A minibinder for a CopY family repressor, one swap at a time

The target was a CopY family transcriptional repressor from Bacteroidota, or possibly one domain of it. Its sequence was: MERLTRAEEPVMHIIWSKQKVFVKDIIELMPEPKPPYNTISSLVRILESKGLVGHEAYGKTHMYYPKVSKNEYRRSIFSGMMSDYFDGSYESLMSFIVSSKDLSAEEAKKLKDIINKKDHE

The site lay mainly on the helices in the C-terminal part of the target and the loops between them. It offered nonpolar and aromatic side chains such as Phe78, Met82, Tyr90, Ile97 and Leu111, along with charged ones such as Arg74, Arg75, Asp102 and Glu107.

The starting binder was 70 residues long: QSPFLKGVDEPQFNELEKLFNYGMASLDIKTYTKKLKASKSSSKSKRKEYKSEIKYAKKEAKDLKKELKQ

Predicted starting complex, target first:
């Protein structure tokens, strides 16, 4: 699954949050300054081409909805990145983090406990 | 669905995601610090970009470390 760009992220998060939106609704929820209609419409069409968003016709306008849940997206991206950077291994991820010396022994133990619970299920 | 995440419920995934994001923020700090050191002759605009990425990644790492302690 392809990652969201920085421009796509706020738009897709609004669609996940609201579940059913028109482009006007997305614009109203964007931070100031509000982006032009055509900017948001183009981003939504990109999200459709990525398979993340669908639409239903409502007169002359389209209602947009997510085709992939936020959780499904998050899990797919996480899995792909784990495969690409850490050989799909929690141990490789933990080794990377511990080698950076950013965690205490207690913090590393808590994270190891999370991994161990996954292995026992 | 990924076999890597088989049997992982939403709370477990949230913690794993925070851990991964913490690791990536730490990598970004190292990466952009190296780029900044190597860019002494680069444009002022490029160096400003690297400093901004470092600042952002440091804030993200700090916030995630605090969340992981809870």
């Amino acid at each position: 699954m392809e990652r969201l760009t920085r421009a796509e992220e706020p738009v897709m998060h609004i669609i996940w949050s609201k579940q059913k939106v028109f482009v006007k609704d997305i614009i109203e929820l964007m931070p100031e300054p509000k982006p032009p209609y055509n900017t948001i419409s183009s981003l939504v069409r990109i999200l459709e081409s990525k398979g993340l968003v669908g639409h239903e016709a409502y007169g002359k306008t389209h209602m947009y909805y997510p085709k992939v849940s936020k959780n499904e997206y998050r899990r797919s991206i996480f899995s792909g990145m784990m495969s690409d950077y850490f050989d799909g291994s929690y141990e490789s991820l933990m080794s990377f983090i511990v080698s950076s010396k950013d965690l205490s022994a207690e913090e590393a133990k808590k994270l190891k406990d999370i991994i161990n619970k996954k292995d026992h299920e | 669905q990924s076999p890597f995440l088989k049997g992982v419920d939403e709370p477990q995934f949230n913690e794993l995601e925070k851990l991964f994001n913490y690791g990536m923020a730490s990598l970004d700090i190292k990466t952009y610090t190296k780029k900044l050191k190597a860019s002494k002759s680069s444009s002022k605009s490029k160096r400003k970009e690297y400093k901004s990425e470092i600042k952002y990644a440091k804030k993200e790492a700090k916030d995630l470390k605090k969340e992981l302690k809870q």

Nothing was measured here: every structure and outcome is a computed prediction. Each mutant carried one swap in the binder and was compared with the template, meaning the best design up to that point.

The first mutant, F4L, put leucine in place of Phe4 in the binder's N-terminal loop. The starting design could not be placed on the target with confidence, so the phenylalanine had no reliable contacts. Predicted binding was improved, and the mutant became the template. Leu4 rested against the target's Met82, Gly88 and Tyr90, and its backbone made a hydrogen bond to Tyr90. A smaller nonpolar side chain may have let the loop settle close enough to form that bond.

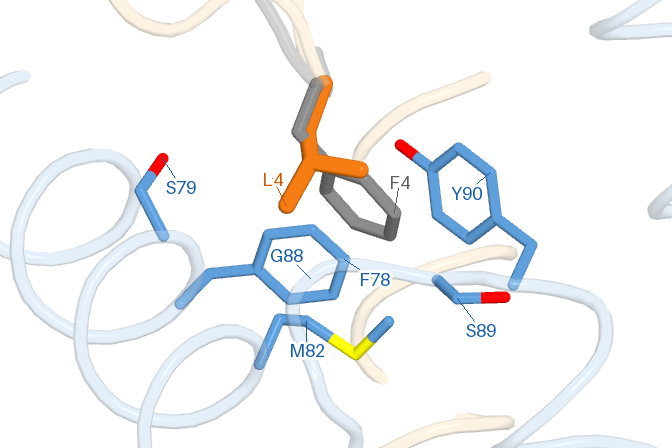
F4L near the target's Met82, Gly88 and Tyr90, with the old side chain in gray, the new one in orange and target residues in blue. Dashes in these pictures mark polar contacts in a single prediction; the discussion ignores those that don't recur across predictions.

S26L changed a serine in the binder's first helix that touched the target's Phe96. This mutant scored far above the template and replaced it. Leu26 kept Phe96 and also reached Ile97, Ser100 and Asp102, probably covering nonpolar surface that serine was too small and polar to bury. Elsewhere, the binder's Leu16 and Tyr22 gained contacts with the target's Lys118 and Leu111, respectively, and binder Lys65 formed a salt bridge with Asp102.

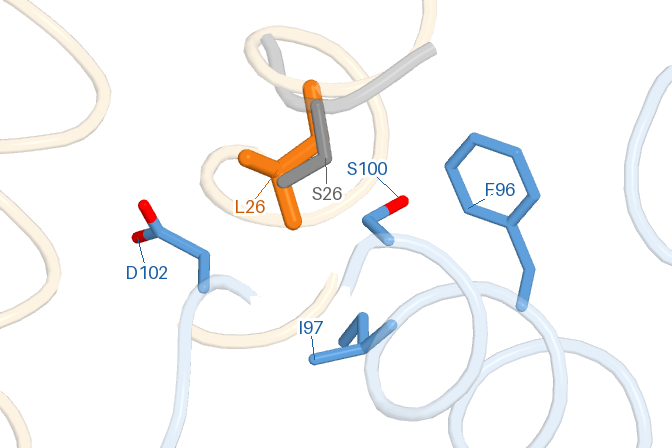
S26L beside the target's Phe96, Ile97, Ser100 and Asp102.

Leu16, also in the first helix, lay against the target's Phe78, Tyr90 and Lys118, and L16D turned it into aspartate. Predicted binding was greatly reduced. Asp16 only grazed Phe78, Tyr90 and Ile115. The binder shifted, and its Leu4 lost Met82, Gly88 and the hydrogen bond to Tyr90. Taking a carboxylate out of water to sit against aromatic rings is costly, which likely explains the disruption.

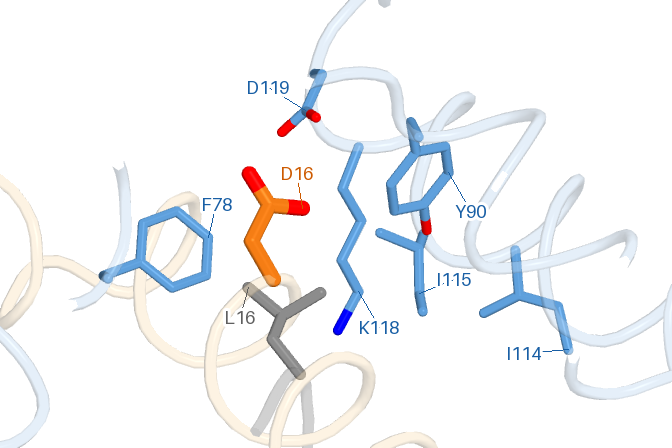
L16D with the target's Phe78, Tyr90, Ile115 and Lys118.

L4I exchanged the loop leucine, which touched the target's Met82, Gly88 and Tyr90, for its isomer. Predicted binding was essentially unchanged, and the template kept Leu4. Isoleucine preserved those contacts and the backbone hydrogen bond while adding Ser79, so the position of the branch seemed to matter little.

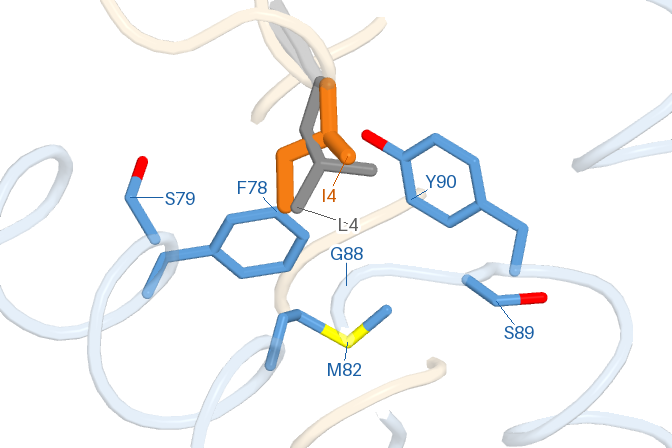
L4I among the target's Ser79, Met82, Gly88 and Tyr90.

In L16S, serine replaced the leucine that met the target's Phe78, Tyr90 and Lys118. The modelled interface deteriorated sharply. Ser16 held on to Tyr90 alone, the binder moved, and Leu4 lost the same contacts as in L16D. Because serine is neutral, charge could not be the whole explanation at this position, and lost nonpolar bulk was a likely common cause.

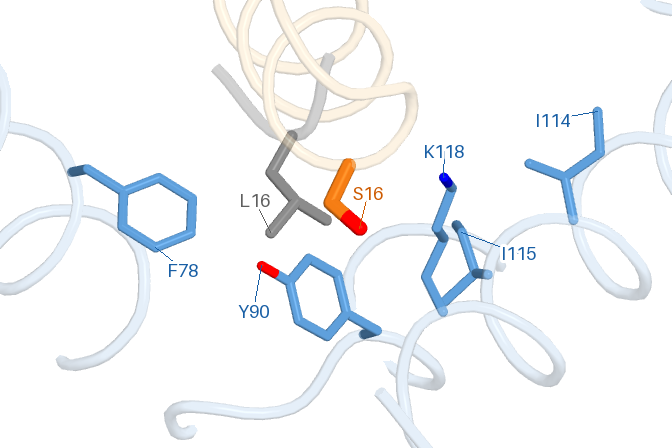
L16S with the target's Phe78, Tyr90 and Lys118.

Q70D altered the binder's last residue, a glutamine that just brushed the target's Lys110. The mutant scored about level with the template and was not retained. Asp70 had the same glancing contact and made no salt bridge, perhaps because a chain end is too mobile to hold one.

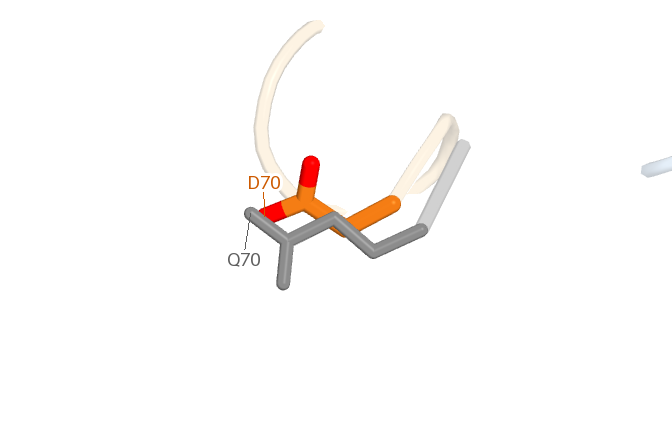
Q70D, with no target residue close enough to be drawn.

L16N placed asparagine where leucine had contacted the target's Phe78, Tyr90 and Lys118. It was strongly disfavored by the calculation. Asn16 touched Tyr90 and formed a hydrogen bond to it, yet the binder shifted: Leu4 lost Gly88 and its own bond to Tyr90, and Leu5 left the target's Arg75. Asparagine is roughly leucine's shape, so a hydrogen bond apparently could not substitute for nonpolar packing here.

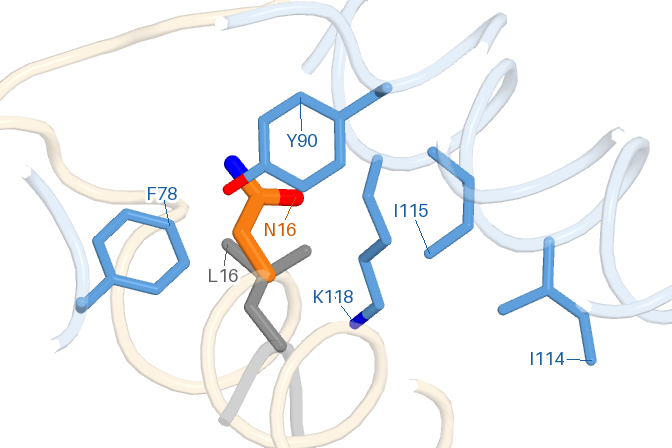
L16N near the target's Phe78, Tyr90 and Lys118.

Tyr22, in the binder's first helix, lay across the target's Ile97, Asp102, Leu103 and Leu111 and made a hydrogen bond to Asp102. The swap Y22N was predicted to weaken binding greatly. Asn22 scarcely reached Asp102, while binder Leu19 lost the target's Leu93 and Ile97, and Leu16 lost Lys118. Gains elsewhere, including a salt bridge from binder Glu15 to target Lys110, did not compensate. Tyrosine probably suited this spot because its ring could cover a nonpolar patch while its hydroxyl met the acid beside it.

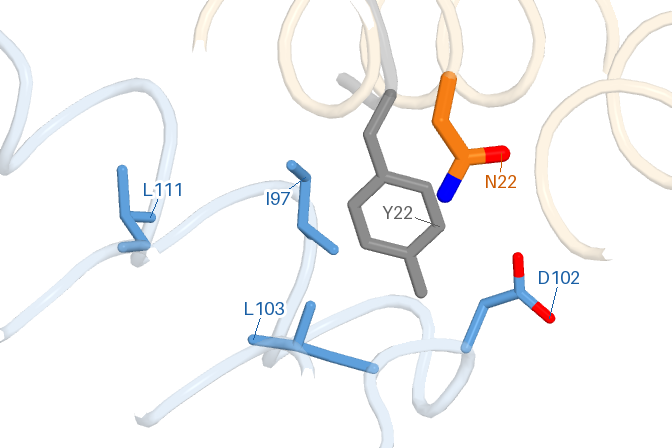
Y22N with the target's Ile97, Asp102, Leu103 and Leu111.

F13Q replaced a first-helix phenylalanine that leaned on the target's Arg74, Arg75 and Phe78. The calculation showed no real preference, so Phe13 stayed. Gln13 made a hydrogen bond to Arg75, and binder Gln12 gained one to the backbone of target Ile114. Meanwhile binder Glu10 lost its salt bridges to both arginines, and Leu16 lost Phe78. These gains and losses may have cancelled.

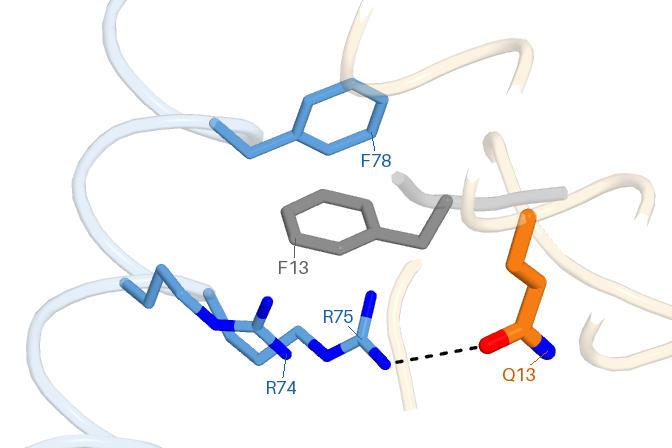
F13Q beside the target's Arg74, Arg75 and Phe78.

With L16I, isoleucine took the place of the leucine facing the target's Phe78, Tyr90 and Lys118. Predicted binding was about unchanged, and the template kept leucine. Ile16 retained all three partners. Set beside the polar swaps, this suggested that the position needed a nonpolar side chain of about this size, with some freedom of shape.

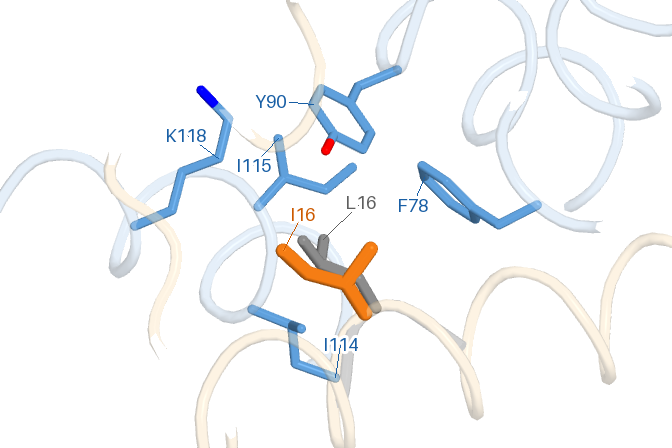
L16I facing the target's Phe78, Tyr90 and Lys118.

L4M introduced methionine at the loop position next to the target's Met82, Gly88 and Tyr90. The mutant scored much like the template and was set aside. Met4 reproduced the packing and the backbone hydrogen bond, consistent with a site that accepted several medium-sized nonpolar side chains.

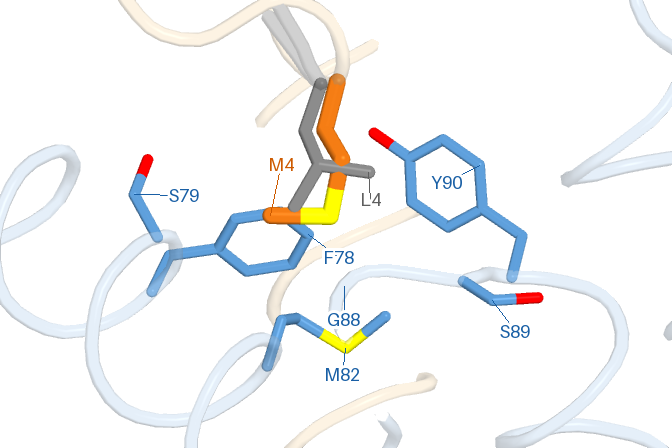
L4M next to the target's Met82, Gly88 and Tyr90.

L16E substituted glutamate for the leucine on the target's Phe78, Tyr90 and Lys118. It scored far below the template. Glu16 touched Tyr90 and Lys118 but lost Phe78 and formed no salt bridge with the lysine. The binder again moved, costing Leu4 its contacts with Met82 and Gly88 and its bond to Tyr90. Even on a longer side chain, a polar group seemed ill suited to this aromatic surface.

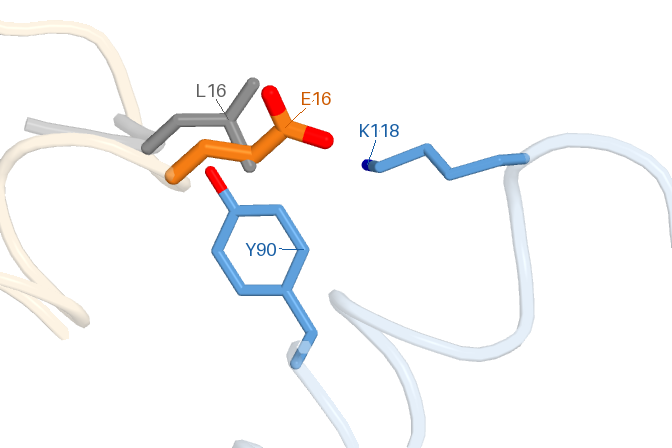
L16E with the target's Tyr90 and Lys118, the old binder laid onto the new pose.

K30W put tryptophan in place of a first-helix lysine that skimmed the target's Phe96. The modelled interface was neither better nor worse, and Lys30 remained. Trp30 found no consistent contact with the target, so its large ring presumably had little to contribute.

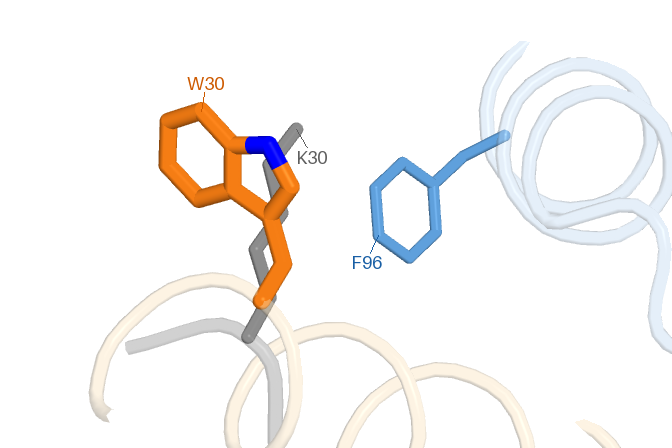
K30W and the target's Phe96.

Phe20, in the binder's first helix, sat against the target's Phe78, Met81, Met82 and Phe86, and F20A changed it to alanine. The swap was predicted to strengthen binding, and this mutant became the template. Ala20 touched only Phe78 and Met81, while binder Gln12 gained a hydrogen bond to the backbone of target Ile114 and a contact with Lys118. The contacts at position 20 alone did not explain the gain. Possibly the ring had crowded the interface, and its removal let the helix seat better.

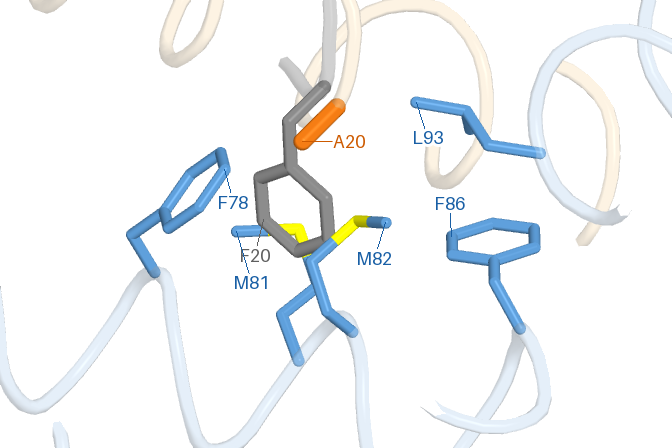
F20A among the target's Phe78, Met81, Met82 and Phe86.

In the binder's second helix, Lys69 formed a salt bridge with the target's Glu107 and a backbone hydrogen bond to Lys110. K69G left predicted binding about the same and was not carried forward. Gly69 made only faint contact with Lys110 and Ile114, while binder Lys65 gained packing against Glu107. That neighbor may have compensated, or a salt bridge near the chain end may have been worth little.

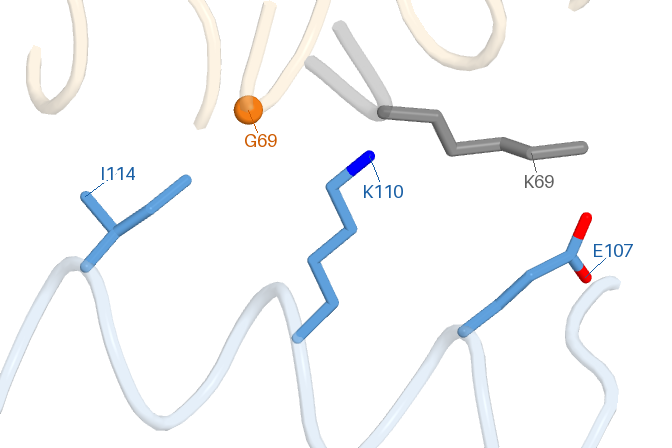
K69G with the target's Glu107, Lys110 and Ile114.

Y56Q changed a second-helix tyrosine that rested on the target's Arg6. It was neither favored nor disfavored by the calculation, and the template stood. Gln56 made a hydrogen bond to the same arginine, apparently an even trade for the ring's packing.

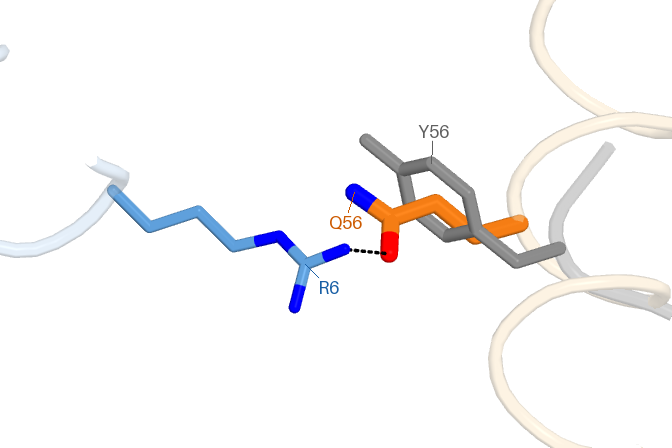
Y56Q beside the target's Arg6.

The best design carried F4L, S26L and F20A. It scored far above the start, and its interface was predicted with confidence. Its sequence was: QSPLLKGVDEPQFNELEKLANYGMALLDIKTYTKKLKASKSSSKSKRKEYKSEIKYAKKEAKDLKKELKQ

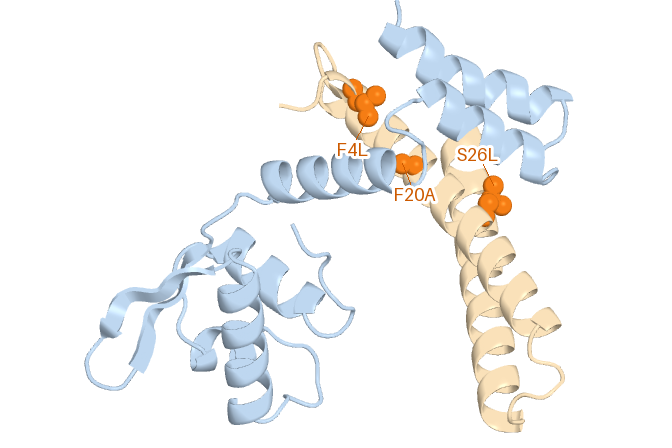
The final complex, with the target in pale blue, the binder in pale orange and the side chains that differ from the start as orange spheres.

Overall, the predictions favored a binder that laid a nonpolar face of its first helix along the target, supported by the N-terminal loop. Binder position 16 needed leucine or isoleucine against the target's Phe78 and Tyr90. Position 22 favored tyrosine, spanning Ile97, Leu103 and Leu111 and bonding to Asp102, and position 26 favored leucine near Ile97. Position 4 accepted leucine, isoleucine or methionine, with its backbone bonded to Tyr90, while position 20 did better with alanine facing Phe78 and Met81. The binder's Leu19, Met24 and Leu27 extended the modelled nonpolar face, and its Glu10, Glu17 and Lys65 paired with target charges, though none of these was varied. Positions 13, 30, 56, 69 and 70 were indifferent to the one swap tried at each. The predictions argued against phenylalanine at 4 or 20 and, most strongly, against small polar residues at 22 or 26 and polar or acidic ones at 16.